# Fitting a minibinder to a bacterial DUF4157 protein

A binding site made of both loops and helices poses a mixed chemical problem. This one, on a bacterial DUF4157 domain-containing protein, presents backbone groups, acidic side chains and histidines alongside nonpolar patches. A binder has to cover the nonpolar surface while compensating polar groups for the water they lose.

Target sequence, which may be one domain of the full protein: MSPQAFEALLPLACAWAEEQEQLILARGVRLTEAQMADALRIGIAFSDRVRLMKTDQIPLPKHPELRSVAQETGLLSPDTVGLTVRYGIYIHSTAWGARQLVVHELVHVRQYEQLGGFDAFLRKYLGECVTIGYPHAPLEQEAHVIAAKICP

Starting minibinder, 67 residues: SREERLEKLKRAVLFFDEAELNEEYPEVIYHFYRLIREAKADGDKEIEKEARRYLKMNKEKYAEANQ

Here is the predicted structure of the unmutated complex.
Amino acid sequence: MSPQAFEALLPLACAWAEEQEQLILARGVRLTEAQMADALRIGIAFSDRVRLMKTDQIPLPKHPELRSVAQETGLLSPDTVGLTVRYGIYIHSTAWGARQLVVHELVHVRQYEQLGGFDAFLRKYLGECVTIGYPHAPLEQEAHVIAAKICP
Amino acid sequence: SREERLEKLKRAVLFFDEAELNEEYPEVIYHFYRLIREAKADGDKEIEKEARRYLKMNKEKYAEANQ
């Protein structure tokens, strides 16, 4: 992918994520006490903003090129069971209640906060996914490692 | 490496058996989804196929448990 194509996609990805977040904030649920304890242990500053939404299908972007990049990198696939978009988190219905999955997605919320904004987070995370690939992207590996440590 | 993925598969299978006893189906489903995505990215078709088989079995048992 060219640098120009990546720069053009980034605002579209941010806009899509904001749209998804609004849906999750409207229909999702608050963290349980146990999930909140995990969020505080992770170090999320605004953990009370987080909402989880159970879904039978994690949505794909409508924009063809954004959808294609998400699928080619492996970031979004039929096997995707969690997706964090700002403070909103989608959880696939078959994995609803999986603590390690929820903690994994909560780490992405903390990464978002640490990087100072969702544009900065997406630039780094999507950039890693485009160059390295989804499961090996450093931000994805960090979320995996932290979740494994919290959920022995 | 393939050895690390095989070890993860073996551990996930043991957790699958224990989850049936404890009804922890969502946690097992997550572990198999993650293994599938890792095996697929690394081109390990044998481990991907076996992990998908266990995922299907777990989903069927979860659906039965929630009837």

Every complex described here is a computer model, and every binding outcome is predicted rather than measured.

The binder meets the target mainly through its second helix, with some help from its third. Each design makes one mutation in the parent, meaning the best design so far. The mutated positions all lie in the binder's second helix, and every residue numbered above 67 belongs to the target.

## Design 1: Arg37→Glu

The binder's Arg37 reaches into a target loop, hydrogen-bonding to the backbone of Gly74 and Leu75. It also lies against Asp79 and forms hydrogen bonds with Thr80 and Tyr134.

With glutamate here, predicted affinity falls. Glu37 still touches Tyr134, but the hydrogen bonds are gone and its negative charge sits near Asp79. Both effects probably matter, since a carboxylate cannot donate hydrogen bonds to backbone carbonyls and is repelled by another acid.

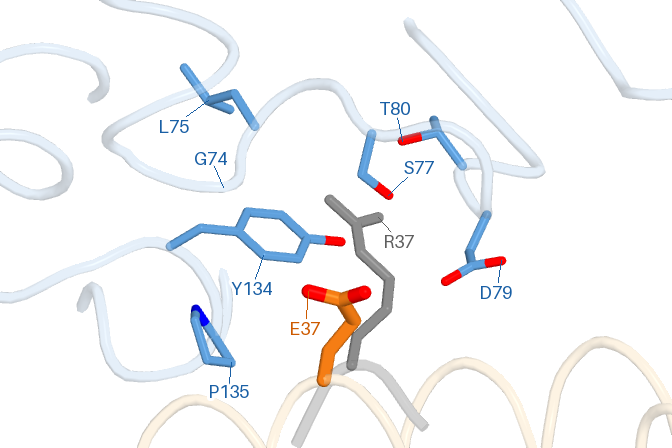
Arg37→Glu, with the old side chain in gray, the new one in orange, and target residues including Gly74, Leu75, Asp79 and Tyr134 in blue. The close-ups each come from a single predicted structure, whose polar contacts are dashed; a bond that most other predictions lack is treated as absent in the text.

## Design 2: Arg37→Met

Methionine, long and flexible but uncharged, replaces the same arginine that bonds to the target's Gly74, Leu75, Thr80 and Tyr134.

This design ranks lower than the parent. Met37 keeps only a contact with Tyr134. The binder's Tyr30 and Tyr33 find new hydrogen bonds, while its Arg34 loses one to His144. Because methionine brings no charge repulsion, the result suggests that arginine's polar network is valuable in itself.

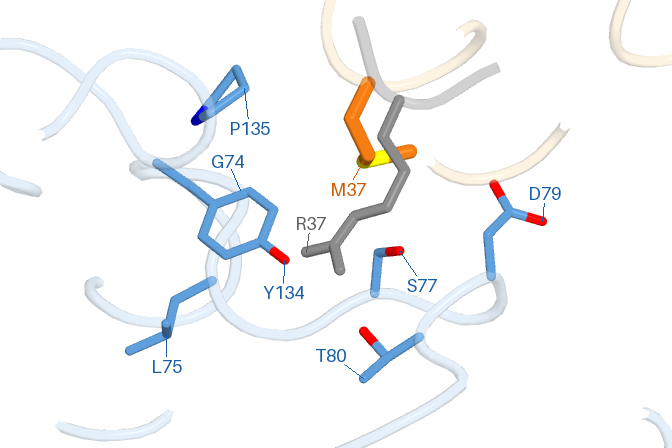
Arg37→Met beside the target's Gly74, Leu75, Asp79, Thr80 and Tyr134.

## Design 3: Arg34→Phe

One helical turn away, the binder's Arg34 forms a salt bridge with the target's Glu140 and rests against His144, to which it also hydrogen-bonds. The mutation substitutes an aromatic ring.

Predicted binding is reduced. Phe34 lies against His104 and His144, and the binder's Tyr30 gains hydrogen bonds to both, but the arginine's polar links disappear. Ring contacts seem a poor exchange for a positive hydrogen-bond donor near Glu140.

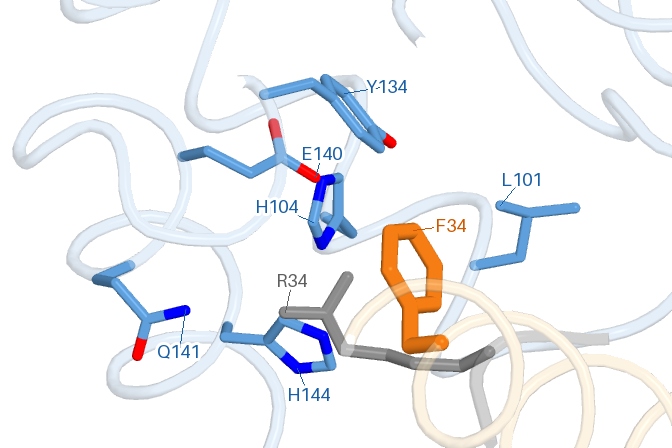
Arg34→Phe near the target's His104, Glu140 and His144.

## Design 4: Ile36→Met

Ile36 of the binder only grazes the target's Asp79. Methionine is similarly nonpolar, but unbranched and longer.

The mutation lowers predicted affinity. Met36 now presses against Asp79, while its neighbor Arg37 loses contact with that residue and gives up its hydrogen bonds to Thr80 and the Leu75 backbone. The longer side chain probably gains its contact at the arginine's expense.

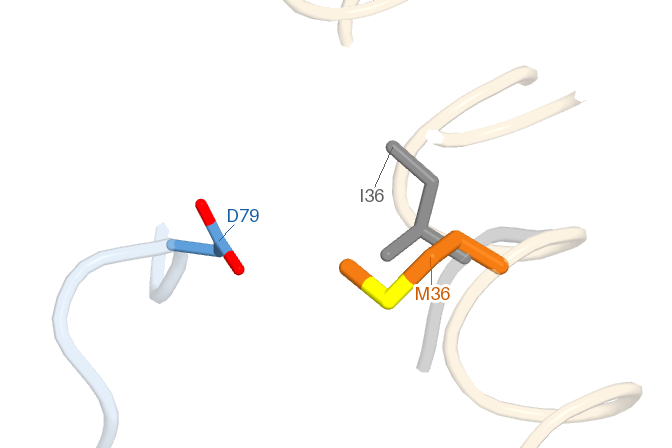
Ile36→Met next to the target's Asp79.

## Design 5: Glu27→Phe

Near the start of the helix, the binder's Glu27 touches the target's Ala98 and hydrogen-bonds to the backbone of Arg99 and Gln100. Here it becomes phenylalanine.

The result ranks lower. Phe27 makes only glancing contact with Gly97 and Ala98. Arg99 and Gln100 begin a target helix, where free backbone NH groups typically welcome a carboxylate, so the likely cost is the loss of this helix cap.

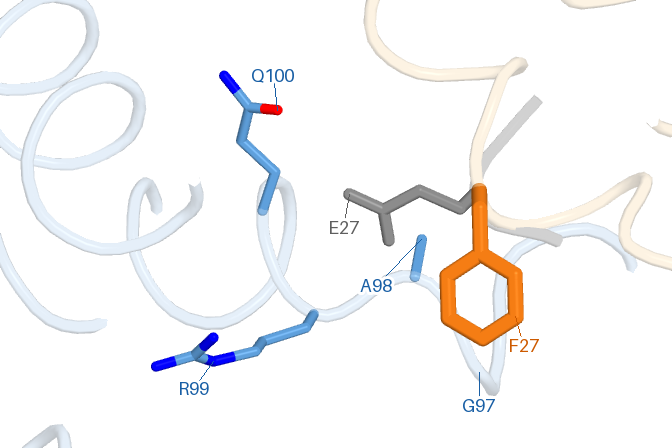
Glu27→Phe alongside the target's Gly97, Ala98, Arg99 and Gln100.

## Design 6: Ile29→Ala

The binder's Ile29 sits against Thr94 in a target loop. Alanine trims this branched side chain to a methyl group.

Predicted affinity rises sharply, and this design becomes the parent. Ala29 hardly reaches Thr94, which now hydrogen-bonds to the binder's Tyr33, and the binder's Pro26 loses contact with Gly97. One possible reading is that isoleucine crowds the loop and alanine lets the surfaces settle together, although the contacts alone do not explain so large a gain.

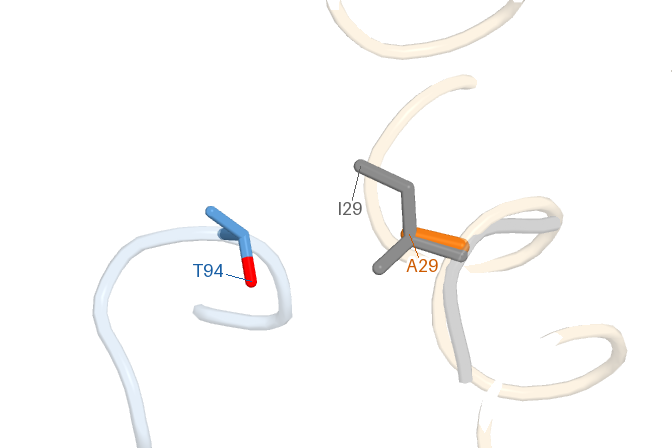
Ile29→Ala opposite the target's Thr94.

## Design 7: Asp42→Thr

At the far end of the helix, the binder's Asp42 hydrogen-bonds to the target's His136. Threonine offers a neutral hydroxyl in place of the carboxylate.

Compared with the Ala29 parent, predicted binding is reduced. Thr42 has no consistent contact with the target, probably because its short, branched side chain cannot place the hydroxyl within reach of the histidine.

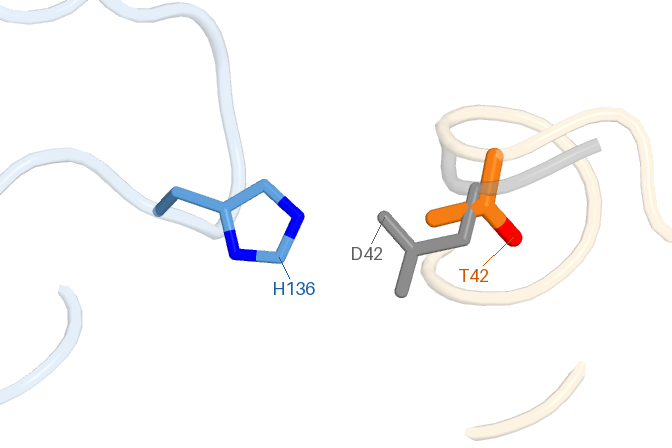
Asp42→Thr near the target's His136.

## Design 8: His31→Gln

His31 of the binder brushes the target's Gln100. Glutamine replaces its ring with an amide on a more flexible chain.

Predicted binding is improved, so the parent now carries Ile29→Ala/His31→Gln. Gln31 hydrogen-bonds to Gln100, a plausible source of the gain because amides can both donate and accept. The improvement comes even though the binder loses the Tyr33 bond to Thr94, the Arg34 salt bridge to Glu140 and an Ile36 contact with Asp79. None of these appears indispensable.

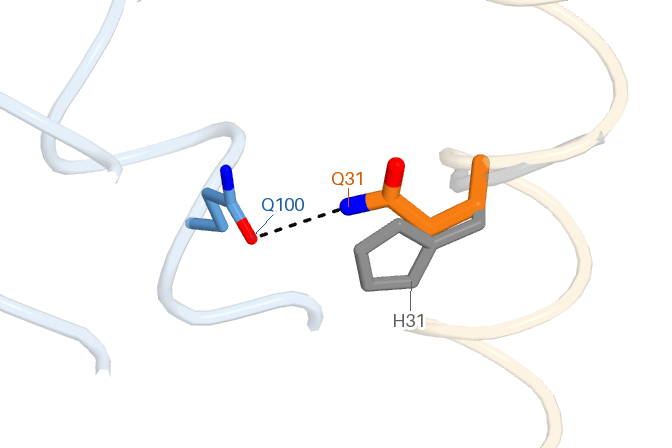
His31→Gln beside the target's Gln100.

## Design 9: Glu27→Phe

In the updated parent, the binder's Glu27 still touches Ala98 and bonds to the target backbone at Arg99 and Gln100. Phenylalanine now enters with Gln31 one turn away.

Predicted affinity falls. The ring merely skims Ala98 and Gln100 and cannot accept the backbone hydrogen bonds. Seeing the same outcome in two different parents strengthens the case for a capping role.

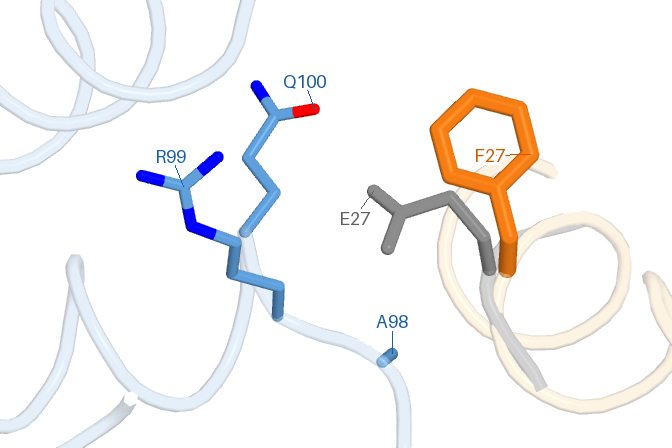
Glu27→Phe with the target's Ala98, Arg99 and Gln100.

## Design 10: Tyr33→Ile

In the middle of the helix, the binder's Tyr33 lies across the target loop residues Asp79 and Val81. Isoleucine is smaller, branched and entirely nonpolar.

This design ranks far lower. Ile33 touches the same residues, so the contacts do not account for the drop. A broad, flat ring may cover the loop better, and its hydroxyl may better suit the polar surroundings.

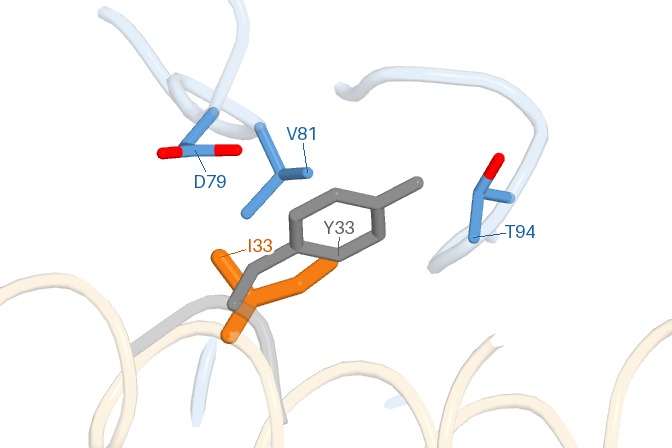
Tyr33→Ile near the target's Asp79, Val81 and Thr94.

## Design 11: Ala41→Met

The binder's Ala41 rests its methyl group on the target's Pro135. Methionine extends considerably farther from the helix.

Predicted binding is essentially unchanged, and the parent keeps alanine. Met41 retains Pro135 and also reaches Thr73, Gly74 and Tyr134. There is evidently room here, but the added contact may only just repay the cost of ordering a flexible side chain.

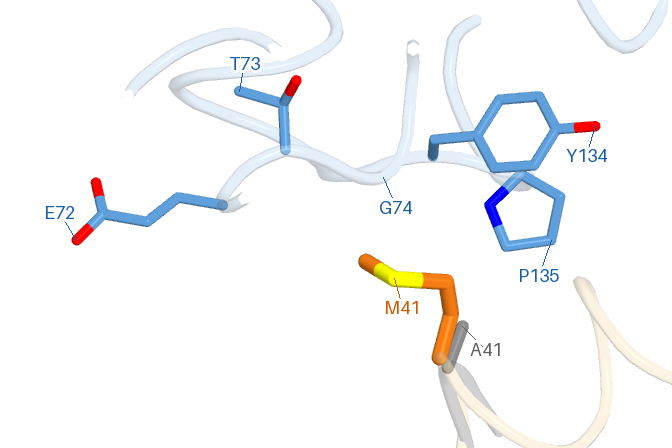
Ala41→Met among the target's Thr73, Gly74, Tyr134 and Pro135.

## Design 12: Ala29→Ile

The binder's Ala29 has only faint contact with the target's Thr94. This mutation restores isoleucine, now in the presence of Gln31.

Predicted affinity falls steeply. Ile29 again sits against Thr94, and the binder's Ile36 regains contact with Asp79, so added contact accompanies a poorer prediction. Alanine is preferred with either histidine or glutamine at position 31, which fits the idea that isoleucine's bulk is hard to accommodate.

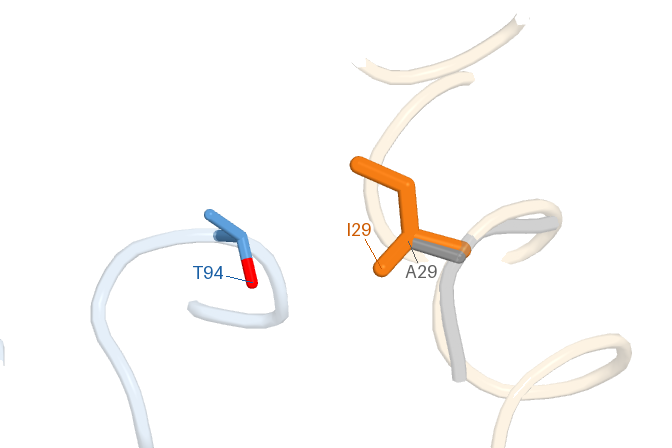
Ala29→Ile opposite the target's Thr94.

## Design 13: Asp42→Tyr

Tyrosine replaces the binder's Asp42, the hydrogen-bond partner of the target's His136, with a large ring bearing a hydroxyl.

Predicted binding is greatly reduced. Yet Tyr42 both bonds to His136 and lies against it, and changes elsewhere include a salt bridge from the binder's Lys40 to Asp79 and the loss of its Pro26 contact with Gly97. These contacts offer no clear explanation. Aspartate's compactness or charge may matter more than simply having a hydrogen bond.

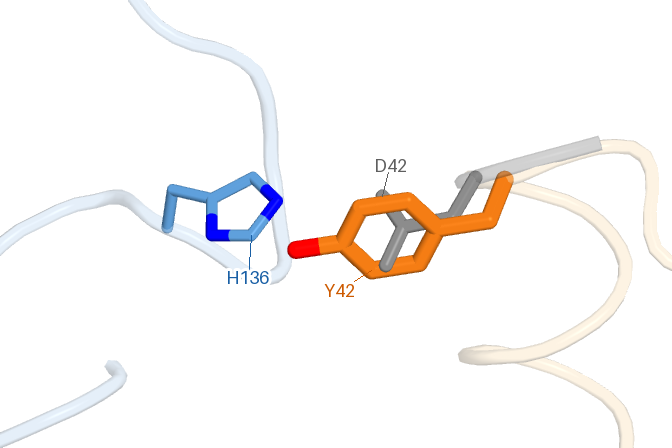
Asp42→Tyr beside the target's His136.

## Design 14: Arg34→Glu

In this parent, the binder's Arg34 touches and hydrogen-bonds to the target's His144, with no salt bridge to Glu140. Glutamate reverses its charge.

The design ranks far below the parent. Glu34 keeps both interactions with His144 but brings a negative charge close to Glu140, making repulsion the likely cause. Together with the phenylalanine result, this suggests that positive charge suits the position even without a direct salt bridge.

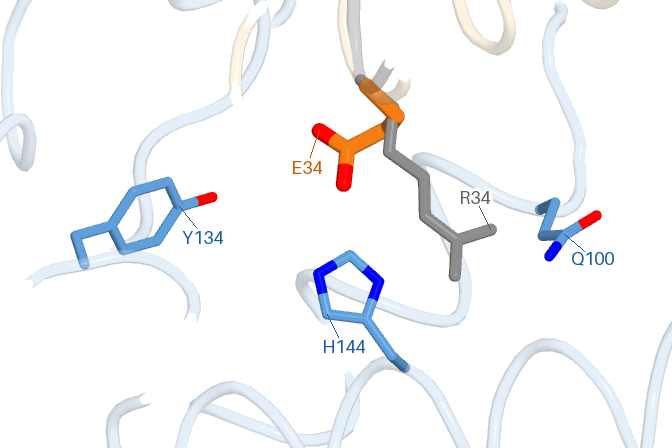
Arg34→Glu with the target's Gln100, Tyr134 and His144.

## Design 15: Arg37→His

The binder's Arg37 still hydrogen-bonds to the target's Thr80 and Tyr134 and to the backbone of Gly74 and Leu75. Histidine can also donate hydrogen bonds, from a shorter and usually neutral side chain.

A large fall in predicted affinity follows. His37 touches Asp79 and Tyr134 and bonds to the Asp79 backbone, but reproduces none of arginine's hydrogen bonds. The binder's Glu27 also loses its bond to Gln100. Like glutamate and methionine, histidine appears to lack the combination of reach, donors and positive charge that this loop favors.

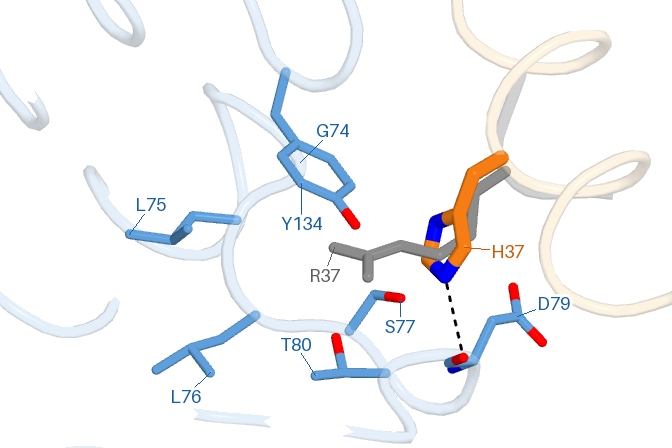
Arg37→His near the target's Gly74, Leu75, Asp79, Thr80 and Tyr134.

## Design 16: Asp42→Glu

Glutamate preserves the carboxylate with which the binder's Asp42 meets the target's His136 and adds one methylene group.

Predicted binding is reduced. The bond to His136 survives, but the interface shifts elsewhere: the binder's Tyr33, Ile36 and Lys40 gain interactions, while Pro26 loses Gly97 and Glu27 loses its bond to the Gln100 backbone. The extra length may nudge the whole helix. Charge alone therefore seems insufficient to explain the preference for aspartate.

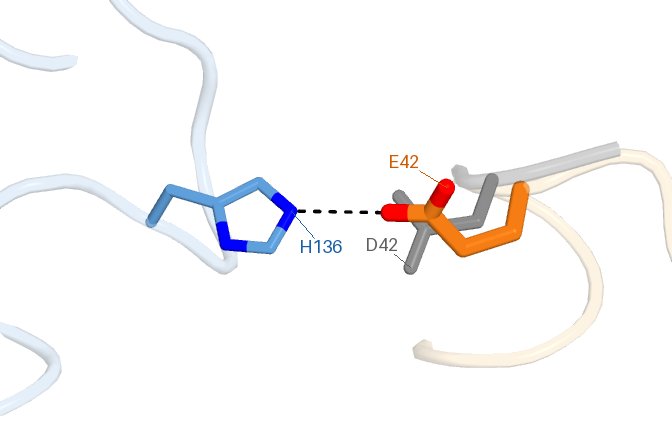
Asp42→Glu next to the target's His136.

## Design 17: Tyr30→Trp

The binder's Tyr30 nestles against the target's Val81, Gln100 and Leu101, a largely nonpolar patch. Tryptophan supplies a larger aromatic surface.

The two designs rank about equally, and tyrosine stays in the parent. Trp30 keeps the same partners and extends to His144. The patch seems to accept either ring, with no clear reward for the extra size.

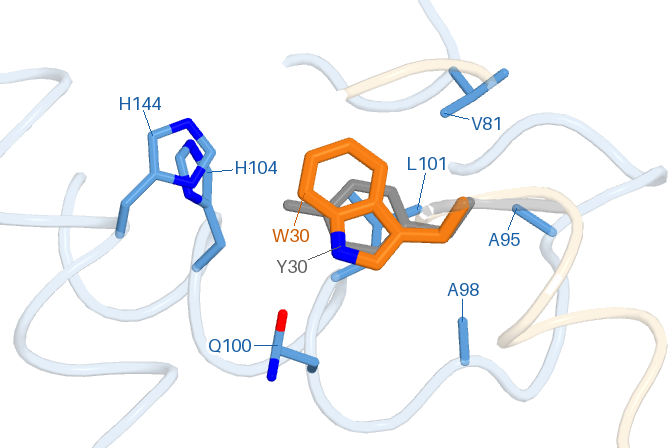
Tyr30→Trp among the target's Val81, Gln100, Leu101 and His144.

## Design 18: Glu38→Tyr

Glu38 of the binder lies at the edge of contact with the target's Pro135. The mutation exchanges its acid for a neutral aromatic group.

Predicted affinity falls markedly. Tyr38 lies against Pro135, His136 and His144 and hydrogen-bonds to Gln141 and His144. Meanwhile, the binder's Arg34 loses its bond to His144, and Pro26 loses contact with Ala98. Tyrosine may compete with the arginine and disturb how the helix sits, though the size of the loss is not obvious from these contacts.

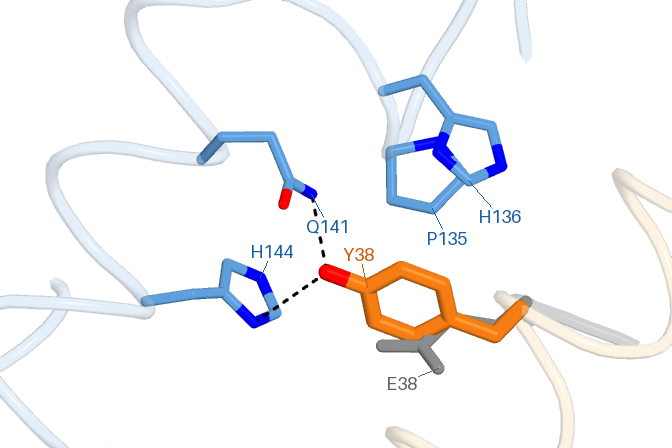
Glu38→Tyr beside the target's Pro135, His136, Gln141 and His144.

## The resulting binder

The best design overall is Design 8, which carries Ile29→Ala/His31→Gln. It ranks far higher than the starting binder, and its interface is modeled with confidence.

Final sequence: SREERLEKLKRAVLFFDEAELNEEYPEVAYQFYRLIREAKADGDKEIEKEARRYLKMNKEKYAEANQ

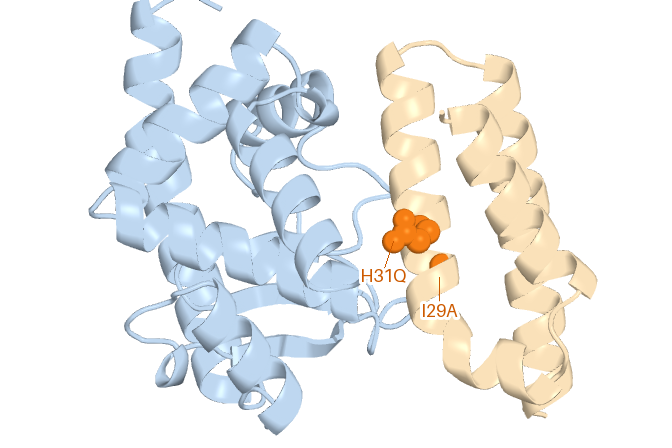
The whole final complex, with the target in pale blue, the binder in pale orange, and the side chains changed by Ile29→Ala/His31→Gln as orange spheres.

## What this target wants from a binder

The predictions favor a helix with well-placed polar side chains along its length. At one end, the binder's Glu27 offers a carboxylate to the target backbone at Arg99 and Gln100, and Gln31 adds an amide partner for Gln100. Farther along, Arg34 supplies a positive donor near His144 and Glu140, while Arg37 reaches the Gly74 and Leu75 backbone, Thr80 and Tyr134. At the other end, a short acid, Asp42, is the preferred partner for His136.

Between these anchors, the models favor a small residue at binder position 29 and tyrosine over isoleucine at 33. Position 30 accepts tyrosine or tryptophan, and position 41 accepts alanine or methionine. The binder's Pro26 covers the target loop from Ala95 to Ala98, and its Arg52 forms a salt bridge with Asp79, but neither is tested by mutation.

The predictions argue against acids at binder positions 34 and 37, where they face the target's own acids, and against nonpolar replacements for the polar anchors. They also disfavor isoleucine at 29, methionine at 36 and tyrosine at 38 or 42. Each of these bulkier or longer residues adds contact yet lowers predicted affinity, so a new contact is best judged by its effect on the whole interface.